# A three-helix minibinder on the surface of a thioredoxin-like protein

## The starting design and how it sits

The target was a thioredoxin-like protein from Actinomycetota, and the binder was an 82-residue minibinder. Every structure, contact and effect on binding described here was computed; nothing was measured in an experiment.

Target sequence: MATKLPDDLMLRPLGGEARELAEWLTTFHLASVVLDPYTNESAWVLKTAVRILEEFRGSHARVNFVVTADDADAKKFLGPLTEQFLVFTDPDRSFVKALELESLPAFVFVRVDGEAVATAEGWSPESWEAVADAISDTTRWSPPTIPAPGDPVAFAGSPAAG

Starting binder sequence: SEEQFEAYLEDAEANKEKTVRIIKKQARELGLDPDALSDEELEEVVDYVVRSAYALLLAQHPDDAEYRAAFGEIIREAFARQ

Predicted structure:
Amino acid sequence: MATKLPDDLMLRPLGGEARELAEWLTTFHLASVVLDPYTNESAWVLKTAVRILEEFRGSHARVNFVVTADDADAKKFLGPLTEQFLVFTDPDRSFVKALELESLPAFVFVRVDGEAVATAEGWSPESWEAVADAISDTTRWSPPTIPAPGDPVAFAGSPAAG
Amino acid sequence: SEEQFEAYLEDAEANKEKTVRIIKKQARELGLDPDALSDEELEEVVDYVVRSAYALLLAQHPDDAEYRAAFGEIIREAFARQ
């Protein structure tokens, strides 16, 4: 169900200074894919996640990756994607903990008021489609097709705690 | 599109108190004085910022520093119109 995130939860952009969630949510929602770069599961979903987030680029849900590592390892994992997407680093897993996530990768839609109104943990077409539908319903953006060729078979994910 | 923009405005209106607080905070960080504005002037500033910020979505989420600079310029423009 919905989890309310604290306004003062700090989000650190790659290469920049952390700011409070309320500042990141000024006028825009967040649509986040949360990845553990030290796991195969997060690597397996990466191309799928890129495709899905690209469909919402330009909507008032700011698409982003959250990587549970420091800047260096996030850059190593994402490579050129760090220049194409907003990336947050979450090495202490404070974002993961605030969302009460149990498994990664995760796909999360956070509304401007700080409610995480839709969450998928692990990967399945059905659960990720539900999050995408919530984003589409809120933004009036057309939903992406999920699944699509090249998407992996469903998997439960890795422990969110690391 | 018109429907997408209206959805954006509705969401901003539903979260207006927080939006106003954050815009004031960022204005102060830029050296502007939101407390010098009348209530009507503040409403006009907030409306201008919310409407103008929609264009930043079209930038495809570029470098965060560029986004912040653009948002700051929108705030400066809103104050200058008062």

In the starting model, helix 1 of the binder lay along the target and supplied most of the contacts. Near its beginning, binder Glu3 formed a salt bridge with target Arg140, and Gln4 packed against Arg140 and Trp141. Tyr8 sat on target Thr27, Phe28 and His60, while Asp11 hydrogen-bonded to His29 and His60. Further along, Asn15 and Lys18 reached the Val112–Asp113 loop, Lys18 and Arg21 paired with Asp7, and Ile22 packed on Ala22, Glu23 and Thr26. A loop carrying Leu57 and Gln60 covered Phe28 and its surroundings, and helix 3 added Asp64, Tyr67 and Arg68 near Arg19, Trp24 and Arg62. Each round below tested replacements on the working design, meaning the best one so far.

## Along helix 1

The first round tested p.Asn15Arg. Asn15 hydrogen-bonded through its side chain to the backbone of target Val112 and packed on Val112 and Asp113. The variant underperformed the working design in silico, which therefore stayed unchanged. Arg15 kept only the packing on Val112, and two neighbors lost contacts: Lys18 its hydrogen bond to the Asp113 backbone, and Arg21 its salt bridge with Asp7. A likely reason is that the long, charged side chain fitted this spot less well than the compact amide.

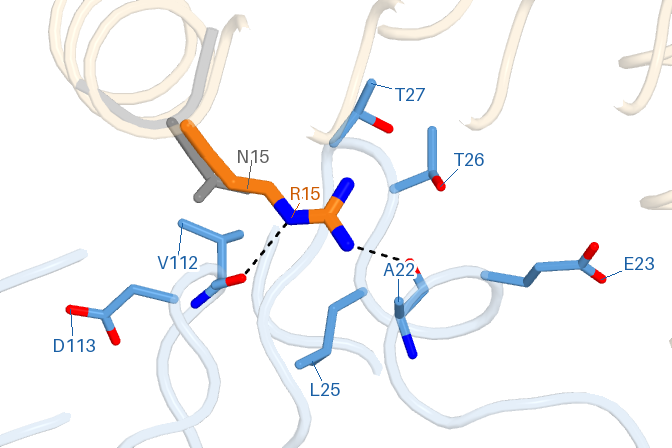
Close-up of p.Asn15Arg, with the old side chain in gray, the new one in orange and target residues, including Val112 and Asp113, in blue. Each close-up shows one of several predicted models, with close polar atoms joined by dashes; the text follows the consensus of the predictions, so the two can differ.

The next round combined p.Tyr8Asn + p.Lys18Met. Tyr8 packed on Thr27, Phe28 and His60 and hydrogen-bonded to Thr27; Lys18 formed a salt bridge with Asp7 and hydrogen-bonded to the Asp113 backbone, though it also lay near the like-charged Lys4. Predicted affinity decreased sharply, and the pair was dropped. Neither new side chain could be placed with confidence, so the model offers no contacts to interpret. Methionine, being uncharged, cannot form a salt bridge with Asp7, but the two replacements' shares of the loss cannot be separated.

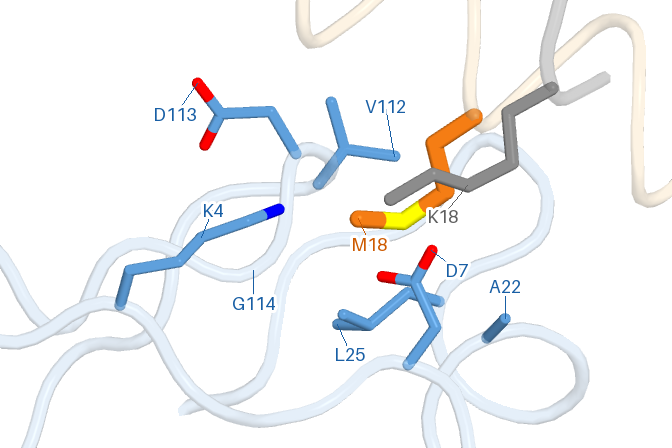
Close-up of p.Lys18Met, with target residues including Lys4, Asp7, Val112 and Asp113.

p.Gln4Asn followed. Gln4 packed on Arg140 and Trp141 and hydrogen-bonded to the Arg140 backbone. The calculation found the variant about level with the working design, which kept Gln4. Asn4 now packed on target Ser59 and Trp141 and hydrogen-bonded to His60 and to the Thr139 backbone. Nearby, binder Ala7 packed on Thr139 and Arg140, and Glu10 gained a salt bridge with Arg140, while Asp11 lost its packing on His60. The shorter amide probably exchanged one workable set of polar contacts for another.

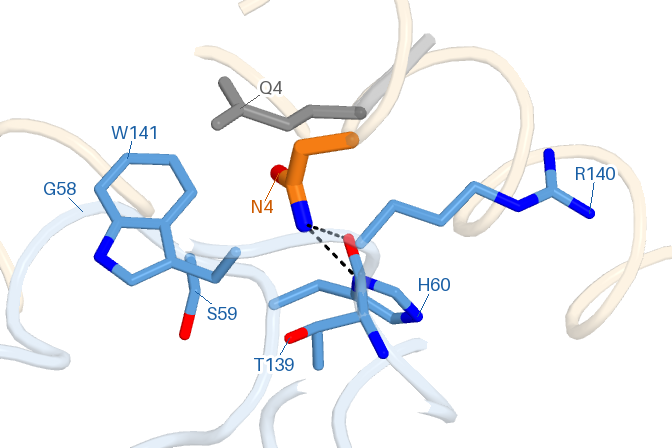
Close-up of p.Gln4Asn, with target residues including Ser59, His60, Thr139, Arg140 and Trp141.

Another round paired p.Glu3Asp + p.Tyr8Ile. Glu3 held its salt bridge with Arg140, and Tyr8 had the contacts with Thr27, Phe28 and His60 already described. The combination was strongly disfavored by the calculation and was not kept. Asp3 hydrogen-bonded to Arg140 through its own backbone instead of forming the salt bridge, and Ile8 packed only on His60. Gln4 also lost its hydrogen bond, although Glu10 gained a salt bridge with Arg140. Loss of the aromatic ring at position 8 is a plausible contributor, but the pair was not split.

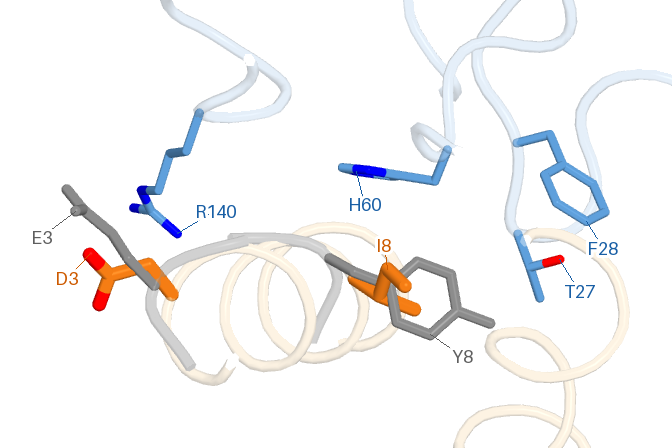
Close-up of p.Tyr8Ile and p.Glu3Asp, with target residues Thr27, Phe28, His60 and Arg140.

## Helix 3 and the N-terminal end

Attention moved to helix 3 with p.Tyr67Phe + p.Arg68Lys. Tyr67 packed on Phe28 and Arg62; Arg68 packed on Arg19 despite the like charge. In silico the variant performed on a par with the working design and did not replace it. Phe67 kept both of its predecessor's contacts, which suggests that the ring mattered more there than the hydroxyl. Lys68 stayed close to Arg19 but formed a salt bridge with Glu23.

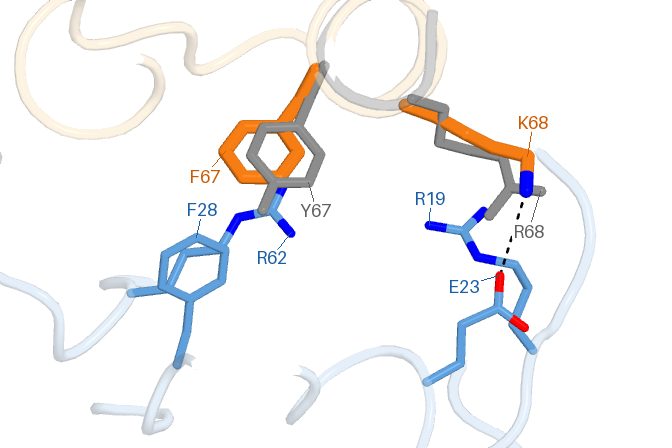
Close-up of p.Tyr67Phe and p.Arg68Lys, with target residues Arg19, Glu23, Phe28 and Arg62.

The following round tested p.Glu3Pro + p.Tyr67Phe. Glu3 still had its packing and salt bridge with Arg140, and Tyr67 its packing on Phe28 and Arg62. The combination outperformed the working design in silico and replaced it. Phe67 again kept the old contacts, whereas Pro3 made only slight contact with Arg140. The contacts do not explain the gain: a salt bridge disappeared and nothing visible replaced it. Nor can the credit be assigned to either replacement.

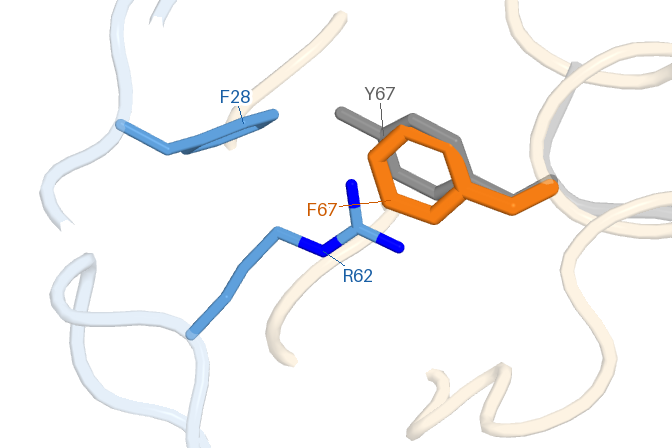
Close-up of p.Tyr67Phe, with target residues Phe28 and Arg62.

## The loop over Phe28 and the helices beside it

In the loop after helix 2, p.Leu57Gly was tried. Leu57 packed on target Phe28, Ser59 and His60. Predicted affinity increased, and the glycine version became the working design. Gly57 itself made no steady contact, but binder Leu58 and Ala59 now packed on Phe28, and Glu29 no longer sat close to the like-charged Glu23. Removing the bulky side chain may have let the neighboring loop residues settle on Phe28.

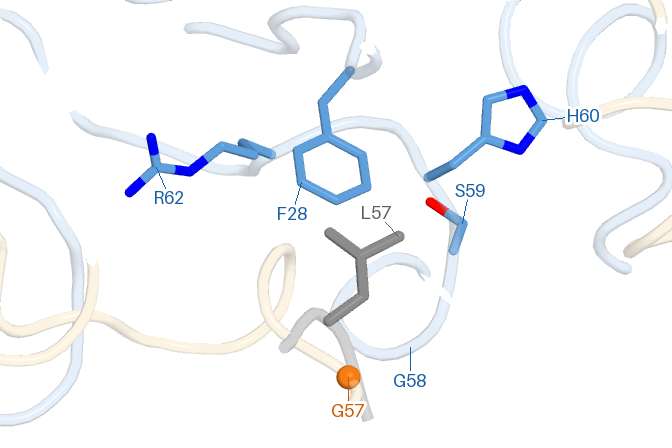
Close-up of p.Leu57Gly, with target residues including Phe28, Gly58, Ser59 and His60.

Two helices were changed together in p.Ala7Phe + p.Phe71His. Ala7 lightly contacted His60, Thr138, Thr139 and Arg140, and Phe71 packed on Thr26. This pair fell far below the working design by prediction and was rejected. Phe7 packed on Arg140, but His71 had no steady contact and Tyr8 lost its hydrogen bond to Thr27. A bulky ring may be too large for the spot that Ala7 occupied, though the share of each replacement remains unknown.

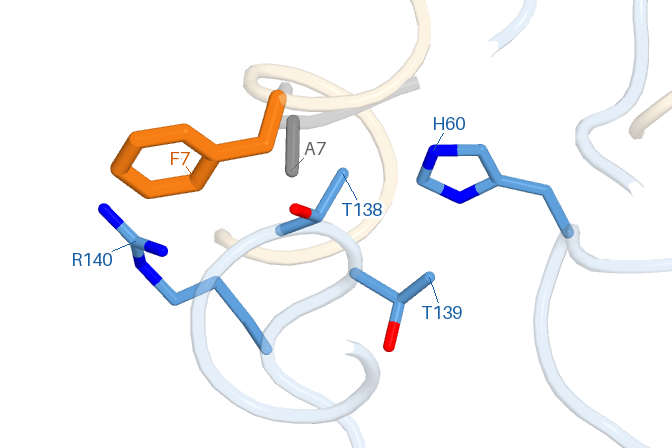
Close-up of p.Ala7Phe, with target residues His60, Thr138, Thr139 and Arg140.

Next came p.Lys24Ala + p.Ala59Gln. Lys24 had no steady target contact, and Ala59 packed on Phe28. The calculation showed no clear change, so the working design stood. Ala24 was equally without contact. Gln59 packed on Phe28 and Ser59 and hydrogen-bonded to the backbone of Gly58 and Ser59, but binder Leu58 lost its packing on Phe28 and Arg21 its salt bridge with Asp7. These gains and losses may have offset each other.

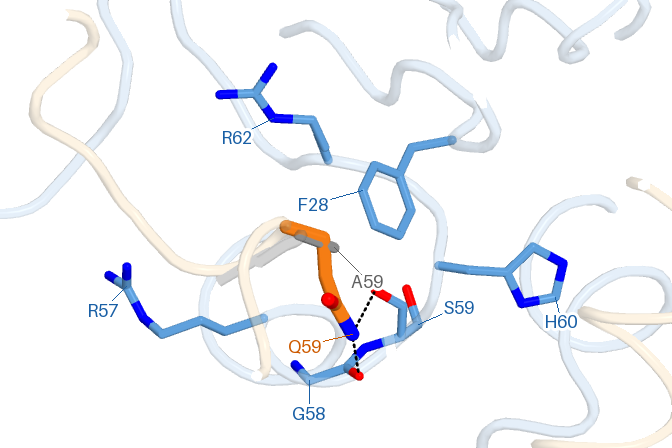
Close-up of p.Ala59Gln, with target residues including Phe28, Gly58 and Ser59.

The neighboring loop position was tested with p.Leu58Phe. Leu58 packed on Phe28. The replacement was disfavored by the calculation and went no further. Phe58 lost that packing and instead formed a backbone-to-backbone hydrogen bond with target Gly58. Ala59 also left Phe28, and Gln60 no longer packed on Gly58, although Asp64 gained a salt bridge with Arg62. The larger ring probably did not fit where leucine had.

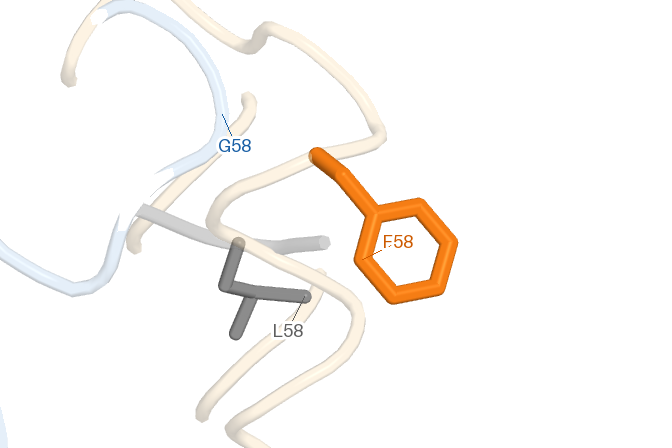
Close-up of p.Leu58Phe, with the old binder laid onto the new pose and target residue Gly58.

## Helix cores and the edges of the interface

p.Ile23Ala + p.Arg68Tyr joined helix 1 and helix 3. Ile23 made slight contact with Thr26, and Arg68 packed on Arg19. The pair underperformed in silico and was set aside. Ala23 had no steady contact, but Tyr68 packed on Arg19 and Trp24 and hydrogen-bonded to the Glu23 backbone. Binder Thr19 and Gln26 gained hydrogen bonds as well, so the contacts do not account for the decline.

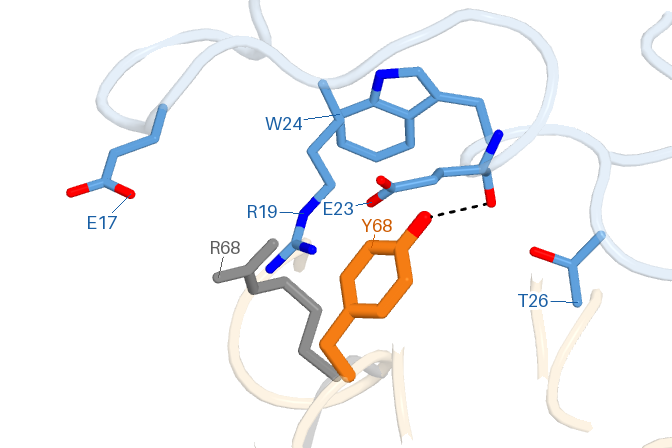
Close-up of p.Arg68Tyr, with target residues including Arg19, Glu23 and Trp24.

Position 8 was then changed alone, by p.Tyr8Phe. Tyr8 still packed on Thr27, Phe28 and His60 and hydrogen-bonded to Thr27. Predicted affinity was essentially unchanged, and tyrosine was retained. Phe8 kept all the packing and lost only the hydrogen bond, which suggests that the aromatic ring mattered more than the hydroxyl.

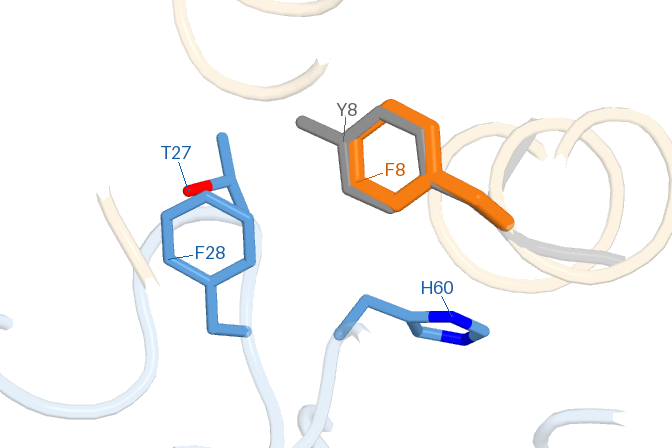
Close-up of p.Tyr8Phe, with target residues Thr27, Phe28 and His60.

On helix 2, p.Ala53Ser was tested. Ala53 packed on Phe28. The serine version was disfavored by the calculation, leaving the working design as it was. Ser53 made only slight contact with Thr27 and Phe28, and Asp64 lost its packing on Pro13. A polar hydroxyl is probably less suited than a methyl group to the face of Phe28.

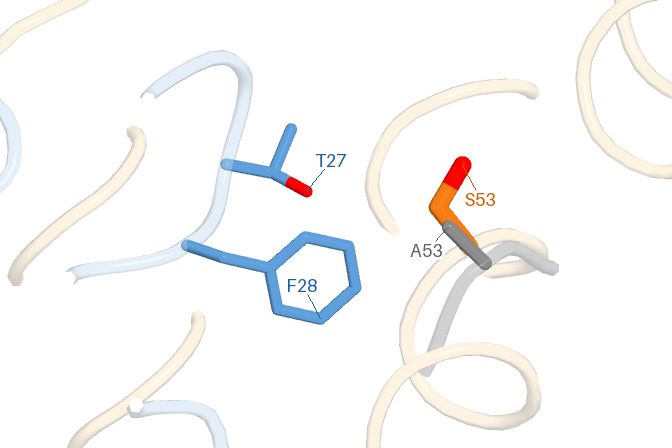
Close-up of p.Ala53Ser, with target residues Thr27 and Phe28.

The round of p.Gln60Leu + p.Arg68Val came next. Gln60 packed on Arg57 and Gly58, and Arg68 on Arg19. Predicted affinity decreased by a large margin, and neither replacement was adopted. Neither new side chain could be placed reliably, so the model does not show why, or which one did more harm.

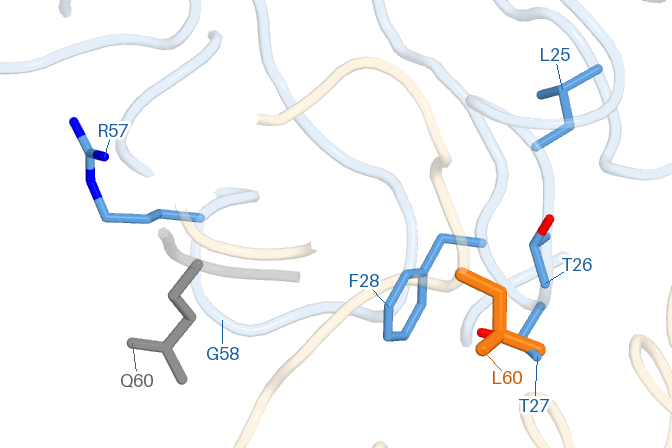
Close-up of p.Gln60Leu, with the variant laid onto the earlier design's pose and target residues including Arg57 and Gly58.

p.Val50Ala trimmed another helix 2 side chain. Val50 made slight contact with Thr27. The variant matched the working design in silico and was not carried forward. Ala50 touched Thr27 just as lightly, consistent with a small role at the interface.

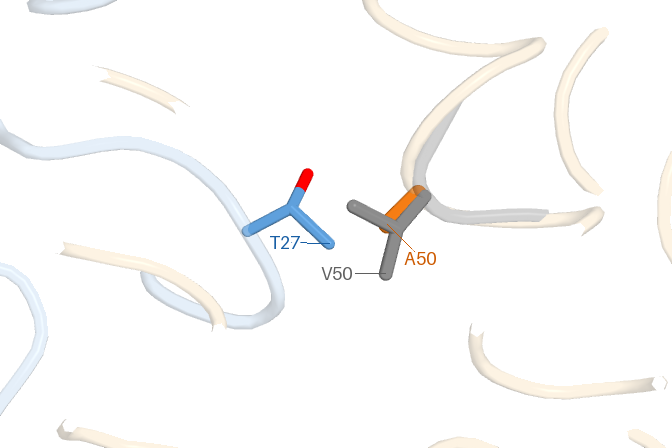
Close-up of p.Val50Ala, with target residue Thr27.

p.Ala59Gln was also tested without a partner. Ala59 packed on Phe28. The calculation again placed the variant level with the working design, which kept alanine. Gln59 packed on Phe28 and Ser59 and hydrogen-bonded to the Gly58 backbone, and binder Tyr54 packed on His60. Against this, Leu58 lost its packing on Phe28, a plausible offset.

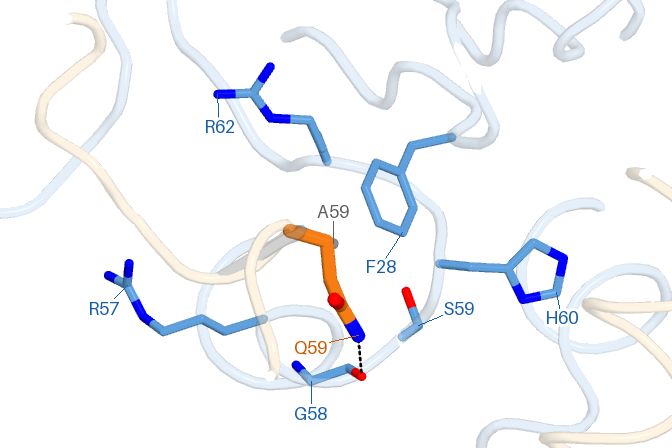
Close-up of p.Ala59Gln, with target residues including Phe28, Gly58 and Ser59.

## The final design

The best design overall carried p.Glu3Pro, p.Leu57Gly and p.Tyr67Phe. It far outperformed the starting design in silico, and its modelled interface was confident.

Final binder sequence: SEPQFEAYLEDAEANKEKTVRIIKKQARELGLDPDALSDEELEEVVDYVVRSAYALGLAQHPDDAEFRAAFGEIIREAFARQ

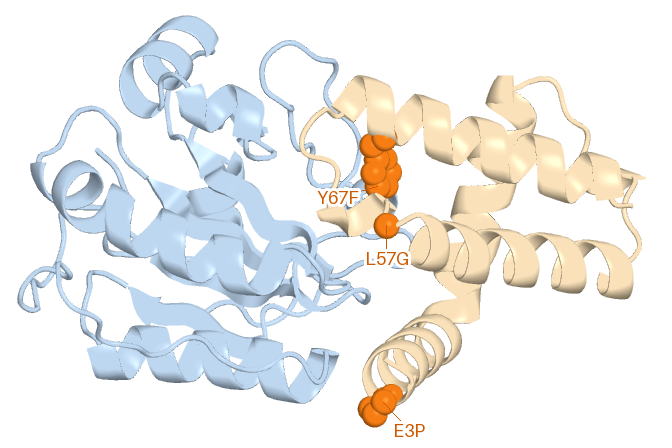
The whole final complex, with the target in pale blue, the binder in pale orange and the side chains that differ from the start as orange spheres.

## What this target wants from a binder

The predictions favor a binder that surrounds target Phe28 with aromatic and small nonpolar side chains. At binder position 8, an aromatic residue is the safest choice: phenylalanine matched tyrosine, while asparagine and isoleucine appeared only in pairs that fared far worse. Position 67 accepts phenylalanine, with its contacts preserved. In the loop, glycine is favored at 57 and leucine over phenylalanine at 58, while 59 accepts alanine or glutamine. Alanine is preferred to serine at 53.

Around this center, polar and charged residues should match their partners. Asparagine at 15 suits the Val112–Asp113 loop better than arginine does, and position 4 takes either glutamine or asparagine. Lys18 and Arg21 pair sensibly with Asp7, and Asp64 with Arg19, although no round tested any of these three alone.

Other lessons remain tentative. Proline at 3 arrived together with Phe67, so its own value is unknown. Replacing Ala7, Phe71, Gln60 or Ile23 is a risk, since each change belonged to a losing pair. At position 68, lysine was tolerated alongside Phe67, while tyrosine and valine appeared only in weaker combinations. What to avoid, on these predictions, is bulk in the tight loop, polarity against Phe28 at position 53, and the loss of the ring at position 8.